Fitting a nanobody to TonB

The site considered here, on the energy transducer TonB from Alteromonadaceae, mixes oily side chains with polar and charged ones. That poses a chemical problem: covering nonpolar surface is favorable, but every polar group stripped of water needs a new partner. We approach it by mutating a nanobody and comparing each design with the parent, meaning the best design so far. All structures and binding outcomes here are computational estimates, and none has been measured.

Target sequence: MKLQQLLLIMSAMMTLTSCTSHNTQVLNSSEPLDLTHSKIAAQEYWVAAKLVSPKYPVANARHKIAGCSRFKLSINSNGETVDTELIESYPNNKFVAPSQGALKQWLWTPTDQNEARKAITRLVQLDFYMTDAKNYAQAKRHCAVGTQY

Starting nanobody: QVQLVESGGGLVQAGGSLRLSCAVSGRTVSDLSMGWFRQAPGKEREFVAGIGWSDDKTYVADSAKGRFTISRDNAKNSVYLQMDSLKPEDTALYYCAAHRYRVWFTLLRDEYYNYWGQGTQVTVSS

Here is the predicted structure of the unmutated complex.
Amino acid sequence: MKLQQLLLIMSAMMTLTSCTSHNTQVLNSSEPLDLTHSKIAAQEYWVAAKLVSPKYPVANARHKIAGCSRFKLSINSNGETVDTELIESYPNNKFVAPSQGALKQWLWTPTDQNEARKAITRLVQLDFYMTDAKNYAQAKRHCAVGTQY
Amino acid sequence: QVQLVESGGGLVQAGGSLRLSCAVSGRTVSDLSMGWFRQAPGKEREFVAGIGWSDDKTYVADSAKGRFTISRDNAKNSVYLQMDSLKPEDTALYYCAAHRYRVWFTLLRDEYYNYWGQGTQVTVSS
């Protein structure tokens, strides 16, 4: 095999990795910094300014169901929440719709370390916590996964 | 401008009790969703207890359930953490925190709290 063919294969693999971000073009003119692995790093750039409360779904409250939804989202240079993507929810999708409705109204303030208003991507989790829930222990176990970030 | 000031920390023997206080200024405590967090050296800050704004619903971490109680005193514009049956594992710097808005869904998540006290040390000797 020629060394030149190995270089072409490696170049093609590099171009494949660069093609994975087409959906970020809806954002502003700059690619957001990916901070989905560290809530501490995310908090060094943006802190919560306005947290709109989700509605607790009436059926879930009546049936005493607790749970959570975890999302990837972007914070643009205006401090607005954009591009929310469901990562995980419990139980099933019972809390997804109210969470997304609230998240799109969340606003963020840049920190002193982020005077440039650099856009970021981070994870968030909304907890629908009810101490008398029938699934209390299970909801706590499933939703405790969010504490890692 | 909201300010939170903790007090009541100290050294106590295992099995003992302490009461932490969080004095609030700049806002009425009944309009705030508030929580207590703690951080031991080298560990992440963790939720201890929370209280919703208007109806005094409370939430307590499993590690503290049955031992710690959070309460609100509107007359003194303060929130308290009563800590009973203390264990060496409870040794930490304890913070009170408040949301800017009335929320219930993020009481457990420290990253959404807008106002923080400077903390009060609790040390439980074995």
């Amino acid at each position: 095999m020629k060394l030149q063919q190995l270089l072409l294969i490696m170049s093609a693999m590099m171009t494949l990795t660069s093609c994975t971000s087409h959906n970020t073009q809806v954002l502003n003119s700059s690619e957001p910094l990916d901070l989905t692995h560290s809530k501490i790093a995310a908090q060094e750039y943006w802190v919560a300014a306005k947290l709109v409360s989700p509605k607790y779904p009436v059926a879930n409250a009546r049936h005493k169901i607790a749970g959570c939804s975890r999302f990837k989202l972007s914070i643009n240079s205006n401090g607005e929440t954009v591009d929310t993507e469901l990562i995980e929810s419990y139980p099933n999708n019972k809390f997804v719709a109210p969470s997304q409705g609230a998240l799109k109204q969340w606003l963020w303030t840049p920190t002193d370390q982020n005077e440039a208003r650099k856009a970021i991507t981070r994870l968030v989790q909304l907890d629908f916590y009810m101490t008398d829930a029938k699934n209390y222990a299970q909801a706590k176990r499933h939703c405790a996964v969010g504490t890692q970030y | 401008q909201v300010q939170l000031v903790e007090s009541g920390g100290g050294l106590v023997q295992a099995g003992g009790s302490l009461r932490l206080s969080c004095a609030v200024s700049g806002r009425t405590v009944s309009d705030l969703s508030m929580g207590w967090f703690r951080q031991a050296p080298g560990k992440e800050r963790e939720f201890v207890a929370g209280i919703g704004w208007s109806d005094d619903k409370t939430y307590v971490a499993d590690s503290a359930k049955g031992r710690f109680t959070i309460s609100r005193d509107n007359a003194k514009n303060s929130v308290y953490l009563q800590m009973d049956s203390l264990k060496p594992e409870d040794t930490a710097l304890y913070y009170c925190a408040a949301h800017r808005y009335r929320v219930w869904f993020t009481l457990l998540r420290d990253e959404y709290y807008n106002y923080w006290g400077q903390g009060t040390q609790v040390t439980v000797s074995s």

Residues are numbered sequentially along each chain, not by an antibody scheme, and belong to the nanobody unless marked as the target's. The starting nanobody cannot be placed reliably on TonB, so we begin with only side-chain chemistry to reason from.

The first design carries E111->D in CDR3, and its predicted grip on the target loosens. Aspartate keeps the negative charge but holds it one methylene closer to the backbone. Neither version has a dependable pose, so no particular contact explains the loss. The parent stays.

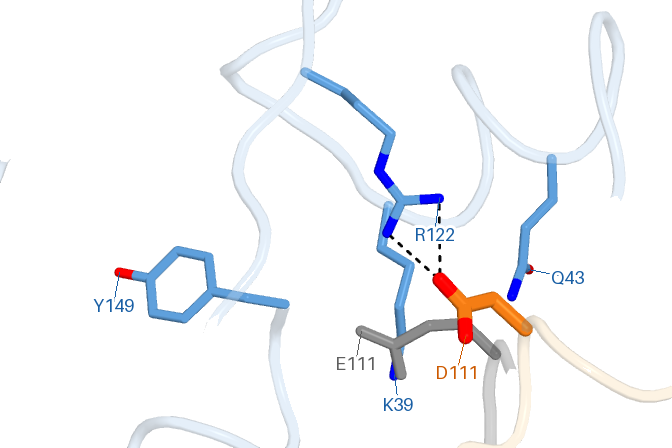
E111->D with target K39, Q43, R122 and Y149; in all close-ups the old side chain is gray, the new one orange and the target's residues blue. Only one of the repeated predictions is pictured each time, with dashes for its possible hydrogen bonds; some don't hold up in repeat predictions, and the text doesn't count them.

With F105->W and Y112->S together in CDR3, the modelled complex is likely looser than the parent's. One aromatic side chain grows while another gives way to a small polar one. The binding geometry remains uncertain, and the two effects cannot be separated.

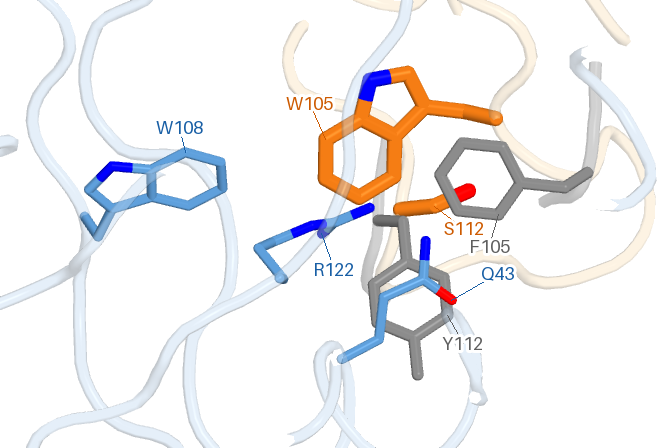
F105->W and Y112->S, with the parent laid onto the new pose, beside target Q43, W108 and R122.

The Y59->R mutation in CDR2 seems to hurt predicted binding. It replaces a neutral ring with a long, positively charged side chain. The position may be a poor home for that charge, but there are no trustworthy contacts to confirm it.

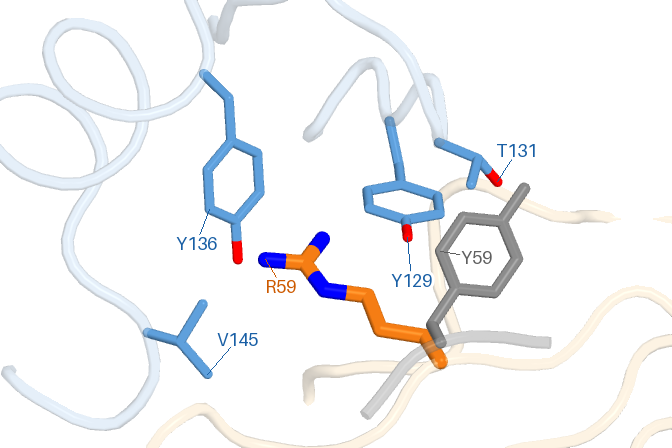
Y59->R with target Y129, T131, Y136 and V145.

Pairing F105->L with R109->Y in CDR3 loosens the computed grip. The loop loses a ring at one position and trades a positive charge for a ring at another. With no settled pose, this design alone cannot tell us which mutation is responsible.

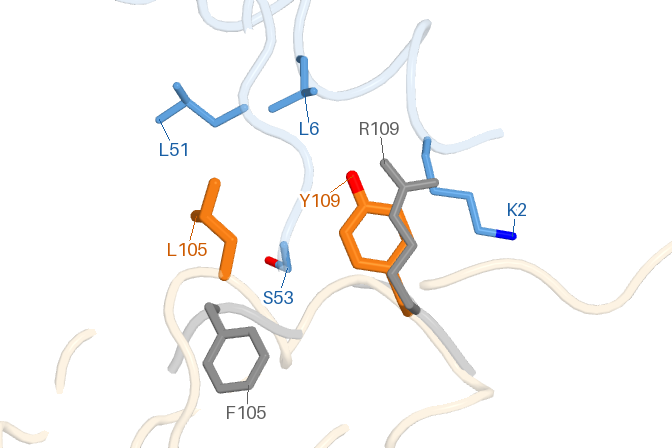
F105->L and R109->Y, with the parent laid onto the new pose, beside target K2, L6, L51 and S53.

The nanobody bearing F105->L alone is also predicted to form a looser complex. Leucine is therefore unfavorable by itself, and the effect of tyrosine at 109 stays open. Since leucine is still hydrophobic, we can tentatively infer that the size or flatness of phenylalanine matters.

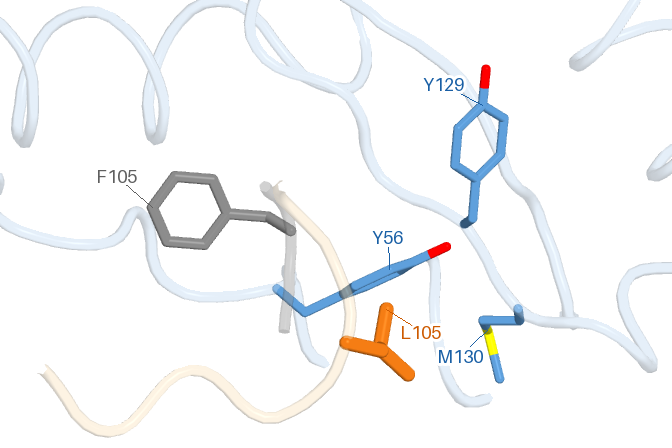
F105->L, with the parent laid onto the new pose, beside target Y56, Y129 and M130.

The E111->R mutation appears to hurt modelled binding. Both shortening this acid and reversing its charge have now cost something, which suggests that reach and charge each count, although the structures are too uncertain to show why. The starting nanobody is still the parent.

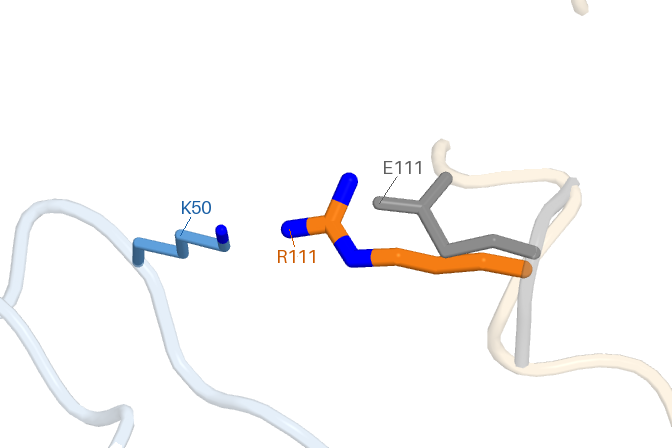
E111->R, with the parent laid onto the new pose, beside target K50.

With Y59->L, the predicted grip tightens. Where the tyrosine version has no reliable placement, this design settles into a defined pose, with L59 resting against target Y129. A compact, nonpolar side chain plausibly suits that ring better than the bulkier tyrosine or the charged arginine does. This design becomes the parent, and we now have contacts to read.

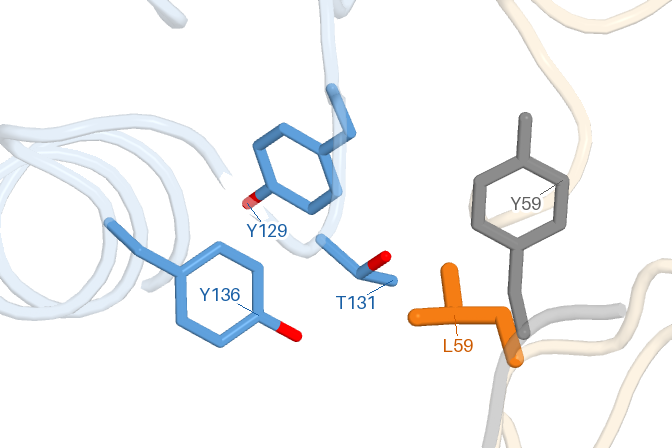
Y59->L with target Y129, T131 and Y136.

Adding R109->H gives a complex that is likely tighter in the model. Arginine forms a salt bridge with target D127 and a hydrogen bond to the backbone of target C143. Histidine instead hydrogen bonds to target D127 and lies against target Q125 and T147. Elsewhere, the backbone of framework residue V60 gains a hydrogen bond to target K140, and Y112 meets target A48.

The shorter side chain may let the surfaces seat more closely while still giving the aspartate a partner. A salt bridge, then, can be worth trading for a better overall fit. H109 is carried forward.

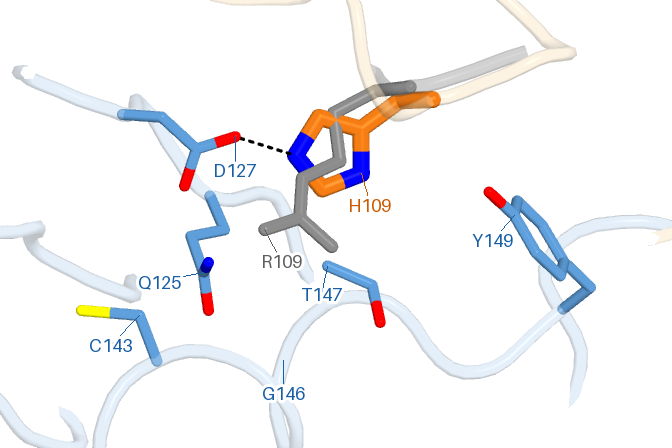
R109->H with target Q125, D127, C143 and T147.

Combining L59->G with F105->I seems to hurt predicted binding badly. In the parent, L59 touches target Y129 and Y136, while F105 nestles among target L51, S53, P54, W106 and L126 and shares a backbone-to-backbone hydrogen bond with target D127. The mutant has no dependable pose. Glycine removes a side chain altogether, and isoleucine branches near the backbone and lacks a flat face. Either could be to blame, and neither is kept.

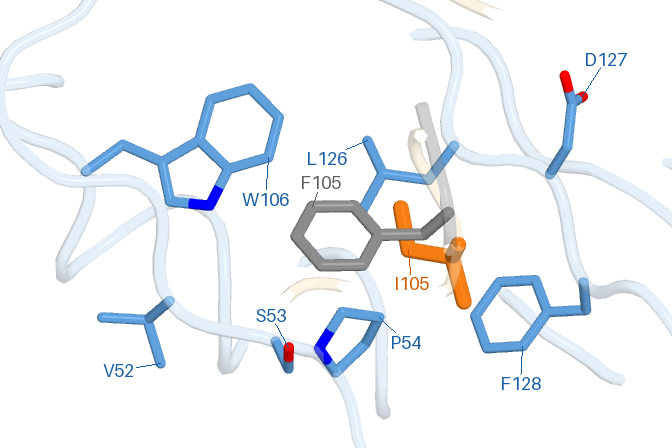
F105->I with target V52, S53, P54, W106, L126 and D127.

The CDR3 pair H99->M and Y101->F tightens the computed grip. Position 99 has no lasting contact with the target before or after. Y101 hydrogen bonds to the backbone of target A49, whereas F101 lies against target A48, A49 and L51. In addition, R100 gains a hydrogen bond to the backbone of target A48, and F105 reaches target V52.

Two alanines and a leucine make a natural partner for a ring without a hydroxyl. Methionine could also be shaping the loop, however, so the credit belongs to the pair. Both enter the parent.

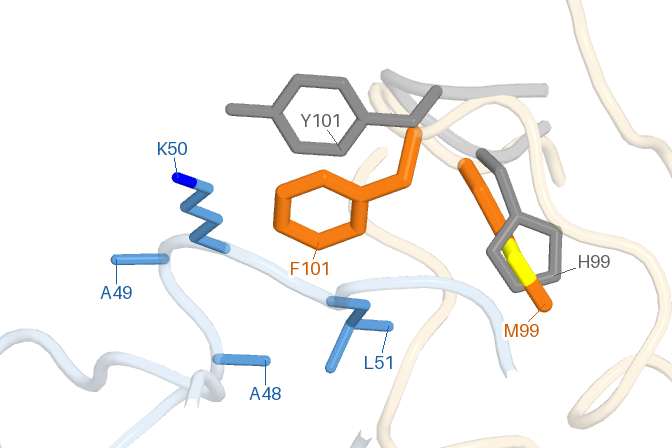
H99->M and Y101->F with target A48, A49, K50 and L51.

With R102->S and L108->Y in CDR3, the complex is expected to be far looser than the parent's. R102 has no steady partner on the target, while L108 sits against target Y129 and T147. After the mutations the nanobody can no longer be placed with confidence. Tyrosine may be too large for the leucine's space, though an indirect role for R102 cannot be excluded. Both mutations are dropped.

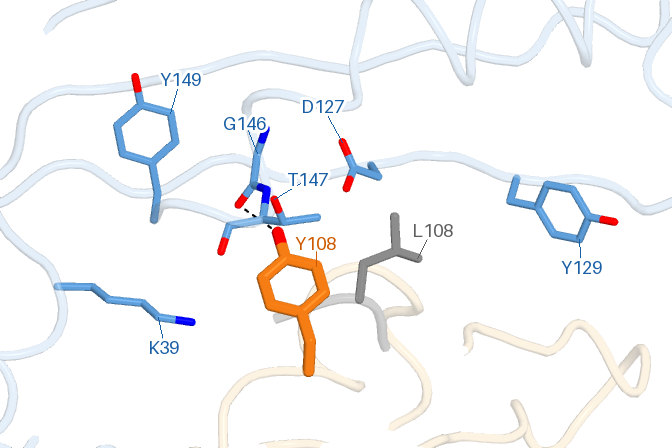
L108->Y with target D127, Y129, G146 and T147.

The W104->N mutation in CDR3 is predicted to hurt. Tryptophan spreads over target P54, Y56 and F128, whereas asparagine makes no persistent contact. The loss travels along the loop: F105 leaves target L51, L108 leaves target Y129, and the backbone of E111 loses its hydrogen bond to target Q43. A small amide probably cannot cover this patch of rings or brace its neighbors as the indole does. W104 stays.

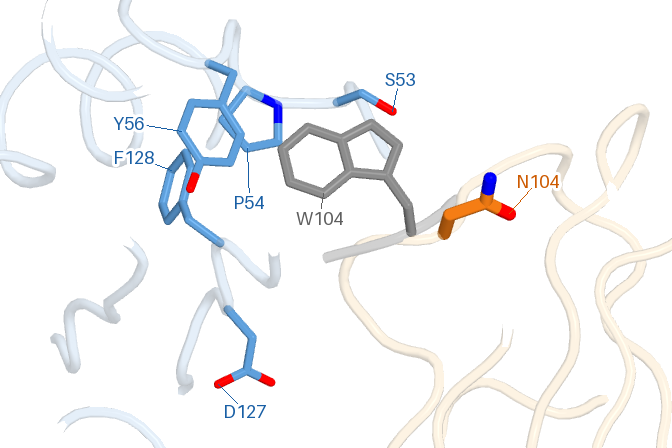
W104->N with target P54, Y56 and F128.

The modelled grip of the Y112->G design loosens sharply. The parent's tyrosine rests on target A48, L51 and W106, a nonpolar cluster well suited to an aromatic ring, and with glycine the defined pose disappears. Because this is a single mutation, it ties the loss to position 112. Missing packing and a more flexible backbone are both plausible causes.

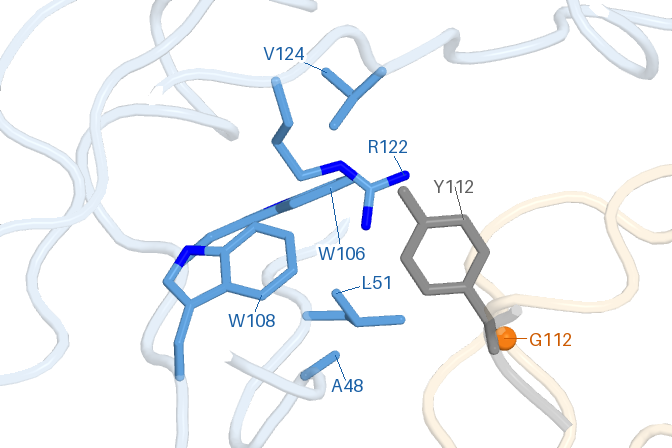
Y112->G, laid onto the parent's pose, with target A48, L51, W106 and V124.

The nanobody bearing F105->L and Y112->R likely forms a much looser complex, according to the prediction. Both original rings touch target L51 and W106, so the mutations disturb one shared hydrophobic patch, and no reliable pose survives. Leucine has already fared poorly in the starting nanobody, and arginine would bring a charge onto nonpolar surface. Their shares of the loss are unknown.

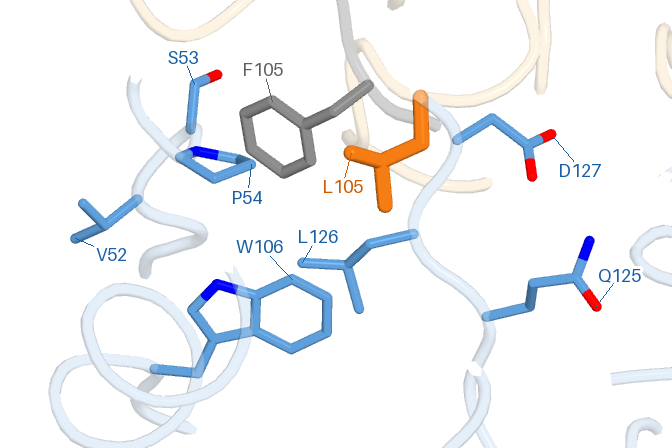
F105->L with target V52, S53, P54, W106, L126 and D127.

Making L108->Y and Y112->V together seems to hurt computed binding severely. The parent's contacts, L108 with target Y129 and T147 and Y112 with target A48, L51 and W106, give way to an uncertain placement. Both replacements retain hydrophobic surface, so the trouble may be shape: too much bulk at 108, too little reach at 112, or both. The parent is unchanged.

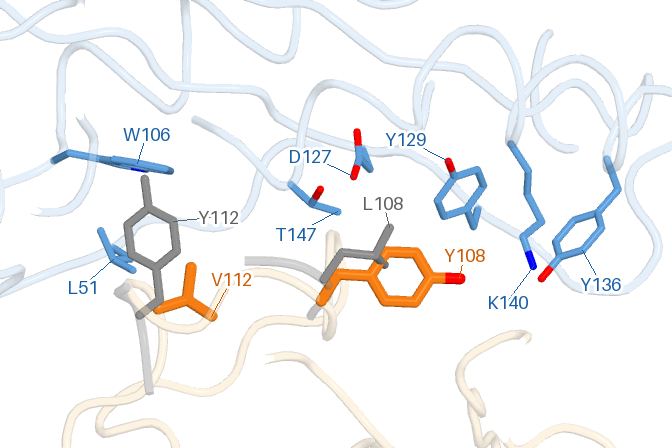
L108->Y and Y112->V with target L51, W106, Y129 and T147.

With R100->T and T106->I in CDR3, the predicted grip tightens. T100 gives up the arginine's hydrogen bond to the backbone of target A48 and finds no steady replacement. T106 only grazes target L51, W106 and Q125, whereas I106 packs against target W106. The neighbors adjust too: F105 gains packing with target Y56, D127 and F128, while W104 loses target P54 and Y56, and L59 loses target Y136.

Isoleucine keeps threonine's branching but replaces its hydroxyl with an ethyl group, which should suit a tryptophan neighbor. That is a reasonable explanation, though neither mutation is tested alone. Both are carried forward.

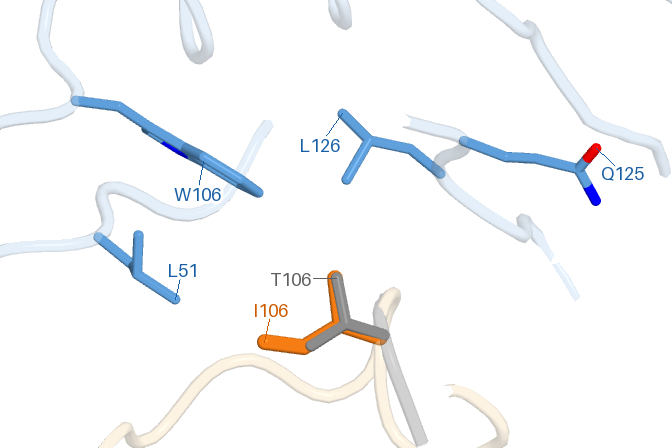
T106->I with target L51, W106, Q125 and L126.

The Y112->K design is expected to form a far looser complex than its parent. Tyrosine still covers target A48, L51 and W106, and with lysine there is no trustworthy pose. Lysine has length but offers a flexible chain and a charged tip in place of a ring. Together with the glycine result, this suggests that the patch needs a broad, uncharged face. The mutation is discarded.

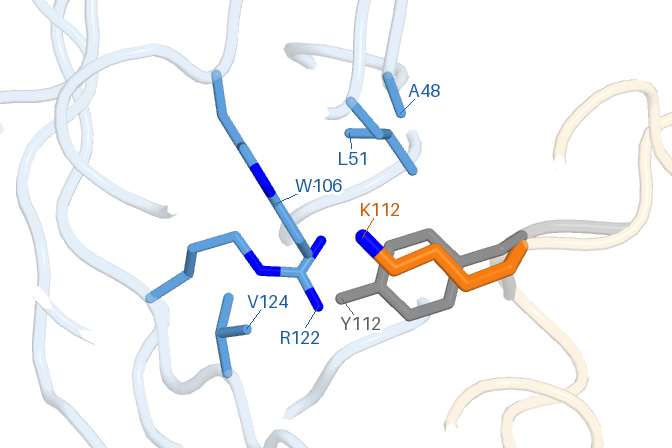
Y112->K, laid onto the parent's pose, with target A48, L51, W106, R122 and V124.

The best design overall therefore combines Y59->L, H99->M, R100->T, Y101->F, T106->I and R109->H. It has a confidently modelled interface and is predicted to bind far better than the starting nanobody.

Final nanobody: QVQLVESGGGLVQAGGSLRLSCAVSGRTVSDLSMGWFRQAPGKEREFVAGIGWSDDKTLVADSAKGRFTISRDNAKNSVYLQMDSLKPEDTALYYCAAMTFRVWFILLHDEYYNYWGQGTQVTVSS

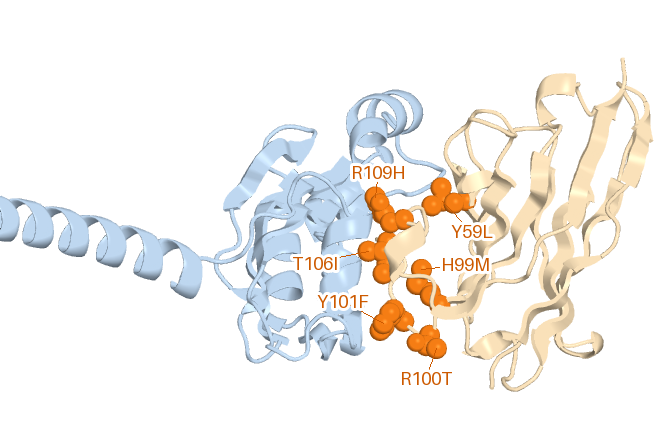
The whole final complex, with the target pale blue, the nanobody pale orange and the side chains that differ from the start shown as orange spheres.

The predictions favor a binder that lays a largely hydrophobic CDR3 across this site. Phenylalanine at 105 contacts target P54, Y56, L126, D127 and F128 and pairs its backbone with that of target D127. Tyrosine at 112 covers target A48, L51 and W106. Around these rings, F101 meets target A48, A49 and L51, V103 meets target L51 and S53, and I106 meets target W106. Leucines at 59 and 108 share target Y129.

Polar groups complete the favored arrangement. Histidine at 109 combines packing with a hydrogen bond to target D127. Acidic side chains answer the target's positive charges: D62 pairs with target K140, D110 with target K39, and E111 with target K39 and R122. Of these acids only E111 is varied, and its final salt bridges may explain the preference for glutamate over aspartate or arginine.

The predictions argue against small or charged residues at 112, aliphatic replacements at 105 and arginine at 59. They also disfavor asparagine in place of W104, although that result comes from a parent in which the tryptophan is more engaged. Glycine at 59 and tyrosine at 108 are suspect, but appear only alongside other mutations. Overall, the models favor keeping the rings at 105 and 112, surrounding them with well-fitting nonpolar side chains, and giving the nearby target charges a partner.